The target is a stress-response A/B barrel domain-containing protein from Trypanosoma, and the sequence used may represent a single domain. The site considered here spans a helical surface, the neighbouring β-strands and a loop.

Target sequence: MPSVMHVALFRLRDGMDENKIASLLQAAREEIPGVVEIHFGANKVRSTKHGGLSTNDQTHALVSRHEHKEHFKNYILHPRHLELMQYICSFAVAPATVVNFYANERPHL

The binder is a nanobody (VHH), with the starting sequence: AVQLQASGGGFVQPGGSLRLSCAASGFTFLIYAIGWFRQAPGKEREFVSAIRYDGSRTYYADSVKGRFTISRDNSKNTVYLQMNSLRAEDTATYYCAAGMMVDDGEIYYAYWGQGTQVTVSS

A model of the two together, with the target as the first chain:
Amino acid sequence: MPSVMHVALFRLRDGMDENKIASLLQAAREEIPGVVEIHFGANKVRSTKHGGLSTNDQTHALVSRHEHKEHFKNYILHPRHLELMQYICSFAVAPATVVNFYANERPHL
Amino acid sequence: AVQLQASGGGFVQPGGSLRLSCAASGFTFLIYAIGWFRQAPGKEREFVSAIRYDGSRTYYADSVKGRFTISRDNSKNTVYLQMNSLRAEDTATYYCAAGMMVDDGEIYYAYWGQGTQVTVSS
């Protein structure tokens, strides 16, 4: 079964506590089954001369990879996911933009 | 403590209209799809309608297409189901649920509200 990639883009107000978000991300990595990777970060490379590539005022992204679809389903239901999302979304000024897709797995590393 | 509250149910004659509301407390709808489900006595719960977190897509069961309209107002953290041309077969307890999309049209519902009763009877 293919892994699931989850991408969420946010427009967030300033004021997020970096230690709190780091702690919430780490709890999700450690406690939610099947989270291969999870990353959250500010859109810091959005300003270029040819950065006329629109970001639609997106300020942050969350990207995660899940072992397969059942893991992603259980991630959405998991209390640690809820805690993470509630904190992020308390700063949100617009609906998130979300894309999910199946990714090929590469057994070599 | 995520809470969803469905309201707006009632008693209505066939051909009438009702508007259901699903309001959340304890979280924001900004990243969740909202779905409406219904369950008649002795039957399994069935899908009625859903709307994406950003409102860009709506989904309807075939039995309600053209009669029901789902919408969302993120400033009020509320989703609405406008039900027109109601029929006796629409009689059920209606539940709202919040979830996240995995595939186009596939939503995993994590949080469920208490139901609101809709009764359509002549």

Residues are numbered sequentially along each chain, not by an antibody scheme. All structures and binding changes are computed predictions, not laboratory measurements. Each step makes one mutation in the binder and compares the variant with the best design so far.

## Step 1: R52L

When R52L is introduced into the starting design, predicted binding holds roughly steady. The starting design cannot be placed reliably on the target, and in the variant the new CDR2 leucine makes no consistent contact. Exchanging a charged side chain for a hydrophobic one brings no evident benefit here, so R52 stays.

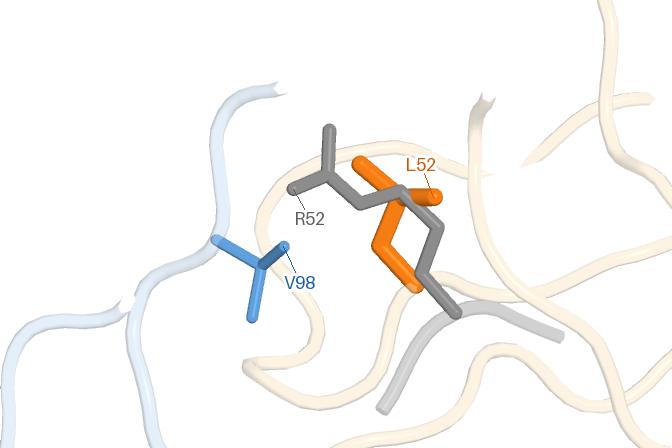
R52L with target V98; in the close-ups, the old side chain is gray, the new one orange and target residues blue. Throughout, dashed lines are the polar contacts of just the one model drawn; the description keeps to bonds found in a majority of the models.

## Step 2: L30R

L30R, in CDR1, is a loss for predicted binding. It replaces a branched hydrophobic side chain with a long, positively charged one. Neither design has a well-defined binding mode, so contacts cannot explain the difference, and L30 is kept.

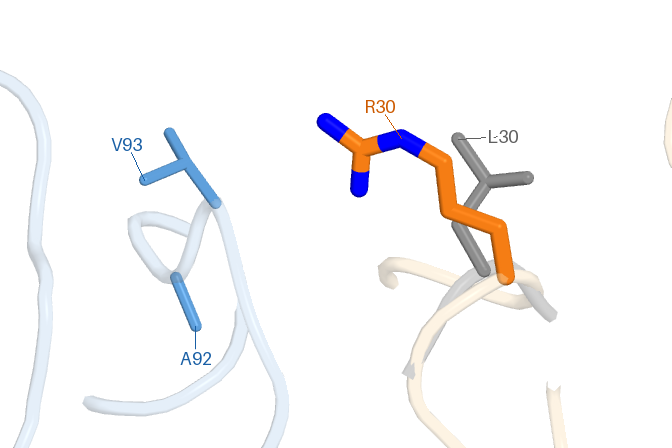
L30R with target A92 and V93, the old binder superposed on the new pose.

## Step 3: Y108L

The modelled grip of the Y108L variant on the target tightens greatly. Whereas the tyrosine-bearing design has no dependable placement, the CDR3 leucine rests against target K73 and I76 on the helical surface. Its smaller aliphatic side chain plausibly fits the isoleucine and the hydrocarbon stem of the lysine better than a bulky phenol does. Y108L is carried forward.

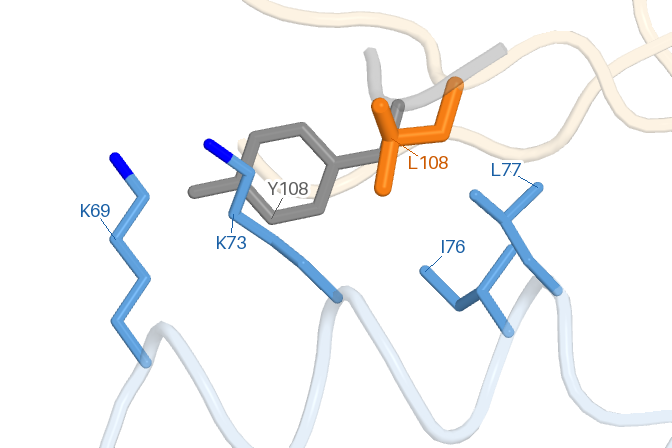
Y108L with target K69, K73, I76 and L77.

## Step 4: D103R

With D103R added to the best design so far, predicted binding declines. The CDR3 aspartate forms a salt bridge with target K69, whereas the arginine lies against target Y102 and the binder shifts. Binder Y32, R52 and Y53 find new contacts, but binder A1, F27 and L30 lose theirs with target Q86, C89 and A94, respectively. Reversing the charge beside a lysine is the likely cost, and D103 is retained.

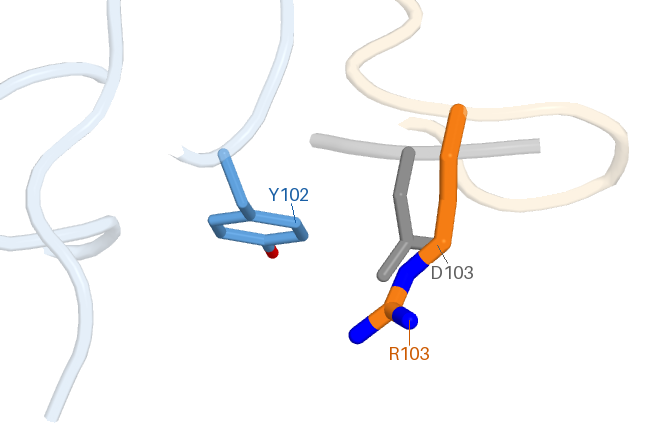
D103R with target Y102, the old binder superposed on the new pose.

## Step 5: L30S

L30S is a large loss for computed binding. The leucine covers A92, A94 and P95 in the target loop, and its backbone hydrogen-bonds to that of target A96. Serine keeps only the P95 contact, and binder A1 and V102 also lose interactions. A small polar residue probably offers too little hydrophobic surface to hold CDR1 on this loop, and the mutation is dropped.

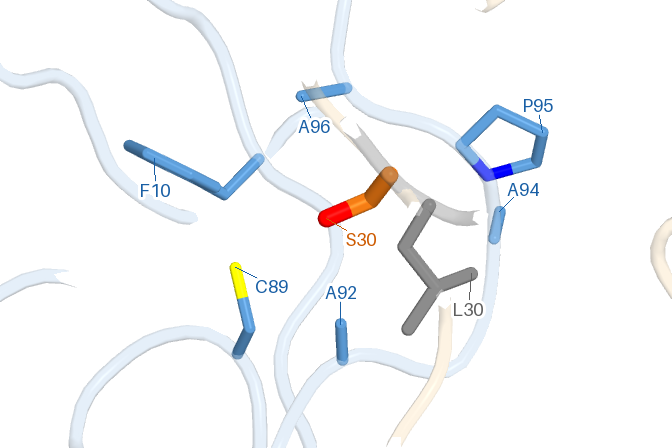
L30S with target F10, C89, A92, A94, P95 and A96.

## Step 6: E106Q

The predicted grip of the E106Q variant loosens. The CDR3 glutamate forms salt bridges with target K69 and K73, while glutamine only grazes K73. Binder V102 also loses its contact with target K69, and binder A1 its hydrogen bond to target Q86. Because the two side chains are nearly the same shape, the missing charge is the likely cause. E106 stays.

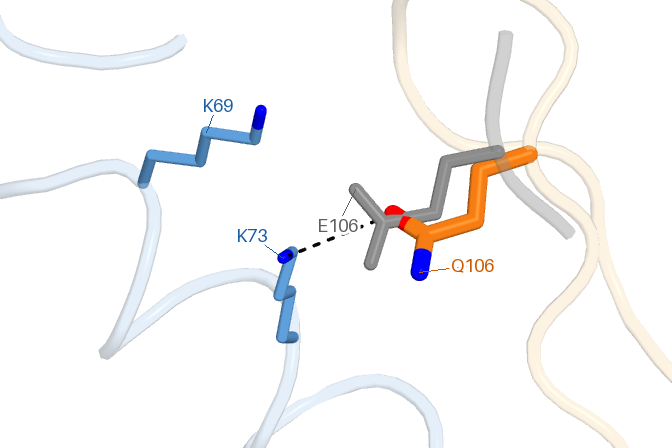
E106Q with target K69 and K73.

## Step 7: Y111P

When Y111P is introduced, predicted binding declines sharply. The CDR3 tyrosine lies against target L82, and with proline in its place the binder can no longer be positioned with confidence. Proline both removes the aromatic ring and restricts the backbone, and either effect could contribute. Y111 is kept.

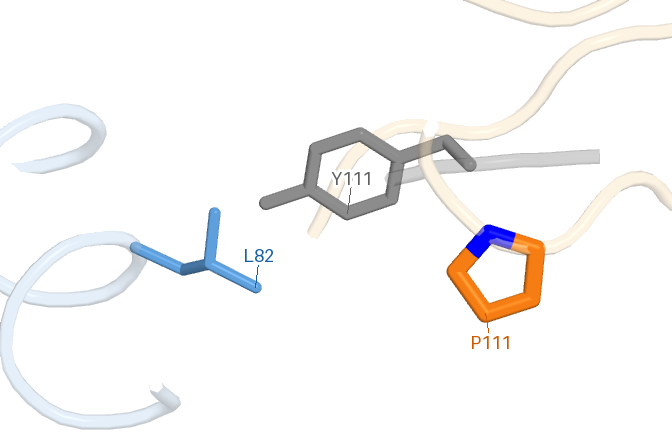
Y111P with target L82, the variant superposed on the earlier design's pose.

## Step 8: M100F

M100F is a gain for predicted binding. The CDR3 methionine contacts target I76 and H81; phenylalanine keeps both and also reaches M85, suggesting that a broad, rigid ring fills this helical patch more fully. In CDR1, binder L30, I31 and Y32 gain contacts with target V93, M85 and C89, respectively, although binder Y53 loses its hold on target P95 and A96. M100F joins Y108L in the best design so far.

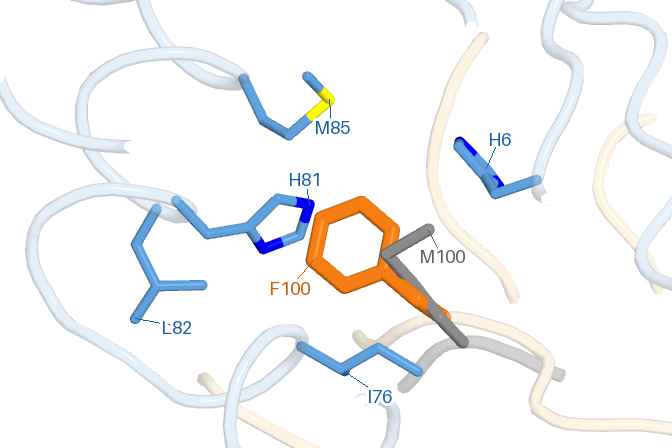
M100F with target H6, I76, H81, L82 and M85.

## Step 9: Y32L

The modelled grip of the Y32L variant loosens considerably. The CDR1 tyrosine sits against target C89, whereas leucine makes no lasting contact, perhaps because it lacks the reach. Binder F100 gains target L82, but binder D54 parts from target P95, and binder V102 loses both its contact with target K73 and its backbone hydrogen bond to target N100. Y32 is retained.

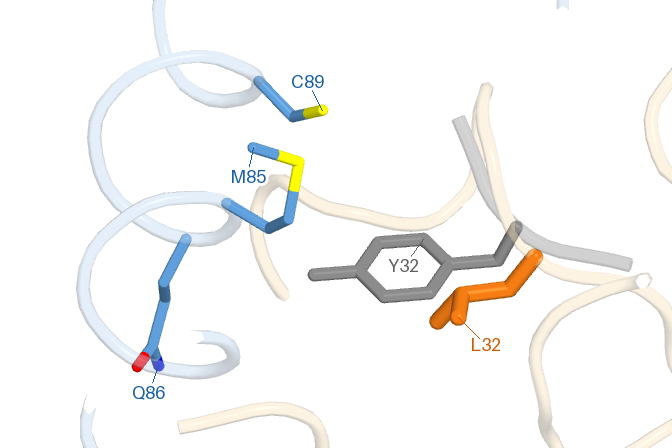
Y32L with target M85, Q86 and C89.

## Step 10: E106Y

With E106Y in the best design so far, predicted binding falls steeply. The glutamate pairs with target K69 and K73, while the tyrosine variant has no reliable binding mode. Tyrosine, like glutamine, cannot form these salt bridges, and its bulk may add a further penalty. The mutation is set aside.

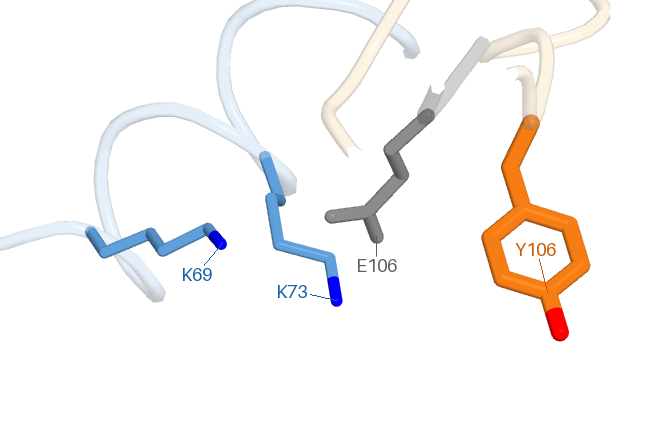
E106Y with target K69 and K73, the variant superposed on the earlier design's pose.

## Step 11: Y32K

Y32K is a major loss for predicted binding. The ring that rests on target C89 gives way to a flexible, charged chain, and the placement of the whole binder becomes uncertain. A charge may be poorly tolerated on this largely nonpolar surface, although there are no dependable contacts to confirm it. Y32 stays.

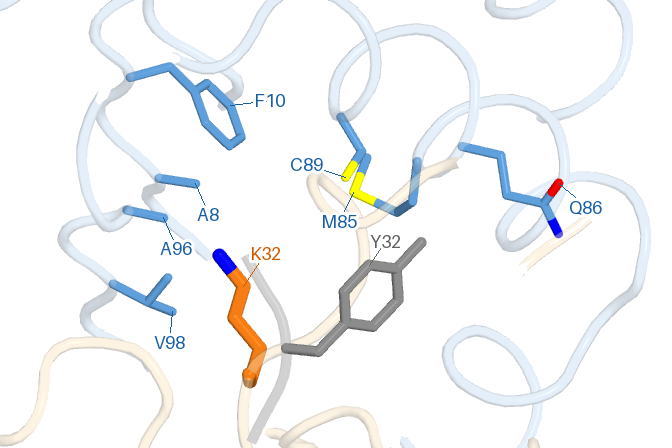
Y32K with target residues including F10, M85, Q86 and C89, the variant superposed on the earlier design's pose.

## Step 12: Y111F

The computed grip of the Y111F variant weakens. In the best design so far, the tyrosine both contacts target L82 and hydrogen-bonds to target Q86. Phenylalanine preserves the L82 contact but not the hydrogen bond. Since the residues differ only by a hydroxyl, that bond appears to contribute, and Y111 is kept.

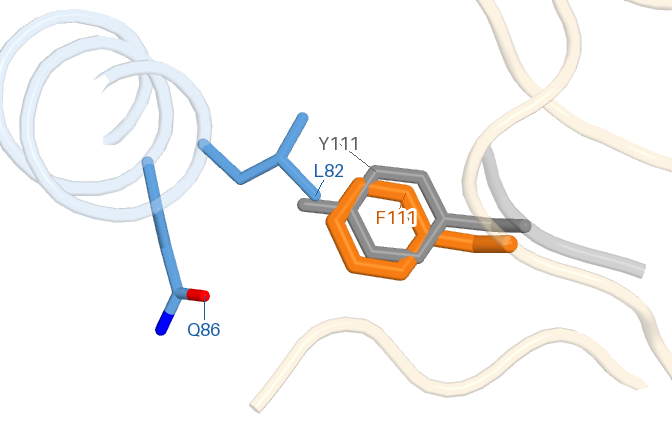
Y111F with target L82 and Q86.

## Step 13: D103Y

When D103Y is introduced, binding is predicted to decline. The tyrosine lies against target K73 and Y102, and binder Y53 gains a contact with target A96, but target K69 loses its salt bridges to both binder D103 and E106. As with D103R, new packing does not seem to make up for lost charge pairing. D103 remains.

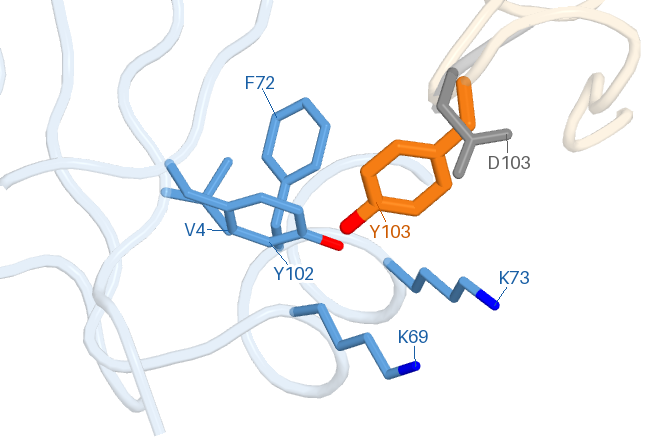
D103Y with target V4, K69, F72, K73 and Y102.

## Step 14: Y32F

Y32F is a large loss for modelled binding. Unlike the tyrosine on target C89, phenylalanine has no persistent partner. Binder L30 loses its backbone hydrogen bond with target A96, and binder I31 leaves target F10, while binder Y53 and F100 gain contacts. The hydroxyl seems to matter, but no hydrogen bond from it to the target is seen, so the contacts do not explain why. Y32 is retained.

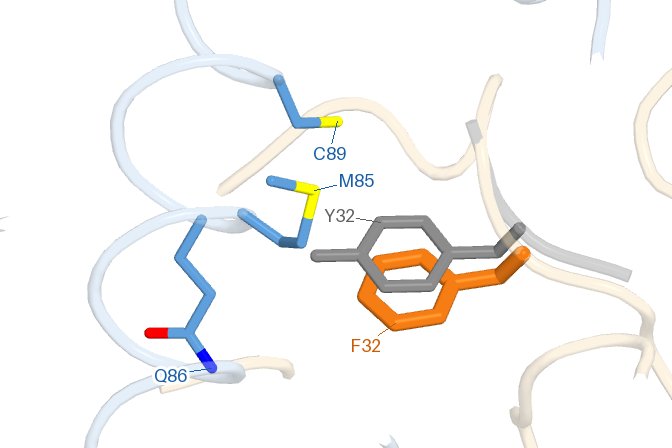
Y32F with target M85, Q86 and C89.

## Step 15: Y111M

The predicted grip of the Y111M variant loosens markedly. Methionine only brushes target Q86, reproducing neither the tyrosine's hydrogen bond to it nor the contact with target L82; binder Y53 gains a contact with target A96. Set beside the milder loss with phenylalanine, this suggests that the ring contributes as well as the hydroxyl. The mutation is dropped.

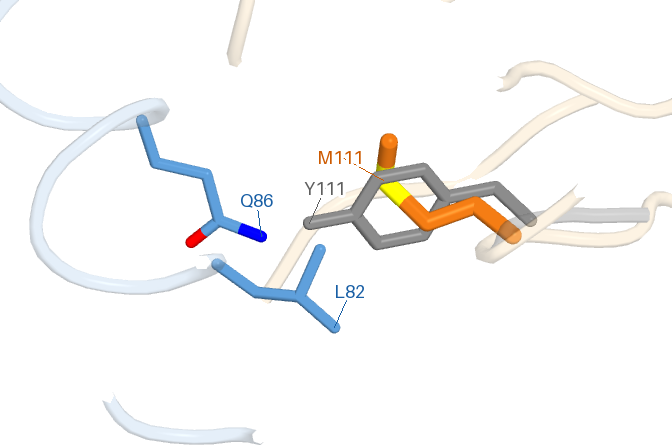
Y111M with target L82 and Q86.

## Step 16: E106M

When E106M enters the best design so far, computed binding declines. The salt bridges to target K69 and K73 disappear, and the binder adopts a different orientation in which methionine makes only glancing contact with target F72 and I76. Polar, aromatic and aliphatic replacements all fall short of glutamate, which points to its negative charge. E106 is kept.

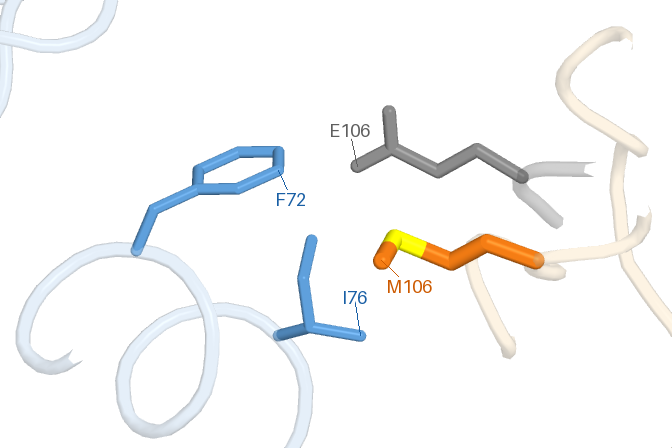
E106M with target F72 and I76, the old binder superposed on the new pose.

## Step 17: Y53Q

Y53Q is a gain for predicted binding. The CDR2 tyrosine leans on target V98, whereas glutamine hydrogen-bonds to the backbone of target A96. A flexible amide may suit this exposed main chain better than a large ring. The gain comes despite the loss of a backbone hydrogen bond from binder M101 to target N100 and of the contact between binder V102 and target K73. Y53Q is carried forward.

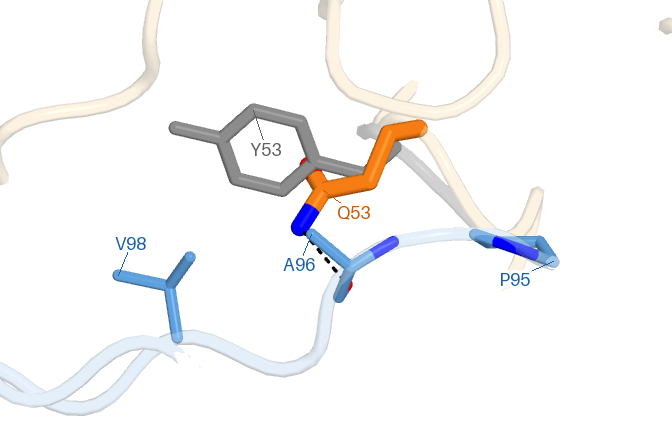
Y53Q with target P95, A96 and V98.

## Final design and target preferences

The best design overall combines Y53Q, M100F and Y108L. It ranks far above the starting design in predicted binding, and its interface is modelled with confidence.

Final sequence: AVQLQASGGGFVQPGGSLRLSCAASGFTFLIYAIGWFRQAPGKEREFVSAIRQDGSRTYYADSVKGRFTISRDNSKNTVYLQMNSLRAEDTATYYCAAGFMVDDGEILYAYWGQGTQVTVSS

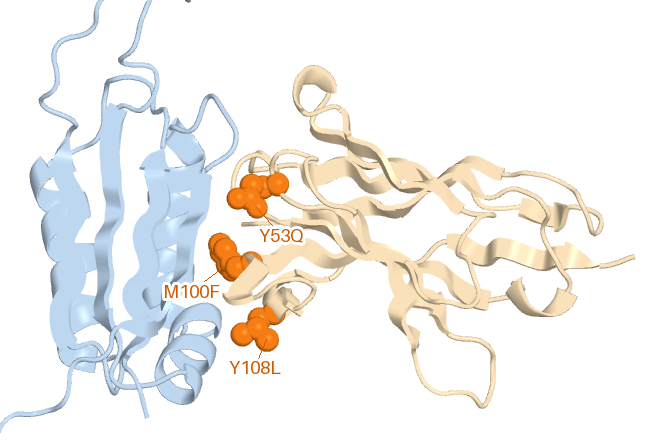
The final complex, with the target in pale blue, the binder in pale orange and the side chains that differ from the start as orange spheres.

On the helical surface, the predictions favor hydrophobic CDR3 residues of suitable size. Leucine at binder position 108, the largest single improvement, lies against target K73, I76 and L77, and phenylalanine at position 100 covers target I76, H81 and M85. Acidic residues are favored beside this patch, where binder D103 pairs with target K69 and binder E106 with target K73. At binder position 111, tyrosine is preferred and hydrogen-bonds to target Q86.

Around the target loop, the predictions favor leucine at binder position 30, spanning target A92 to P95, tyrosine at 32, against target C89, and glutamine at 53, bonded to the target A96 backbone. Binder V2, T28, I31, D54, V102 and A110 complete the interface, but their preferences are untested.

The predictions argue against neutralizing or reversing the charge at binder position 103, neutralizing it at 106, placing serine or arginine at 30, and replacing the tyrosine at 32 or 111, even with phenylalanine. Aromatic bulk is not favored everywhere: a ring is preferred at 100, while smaller side chains outperform tyrosine at 53 and 108.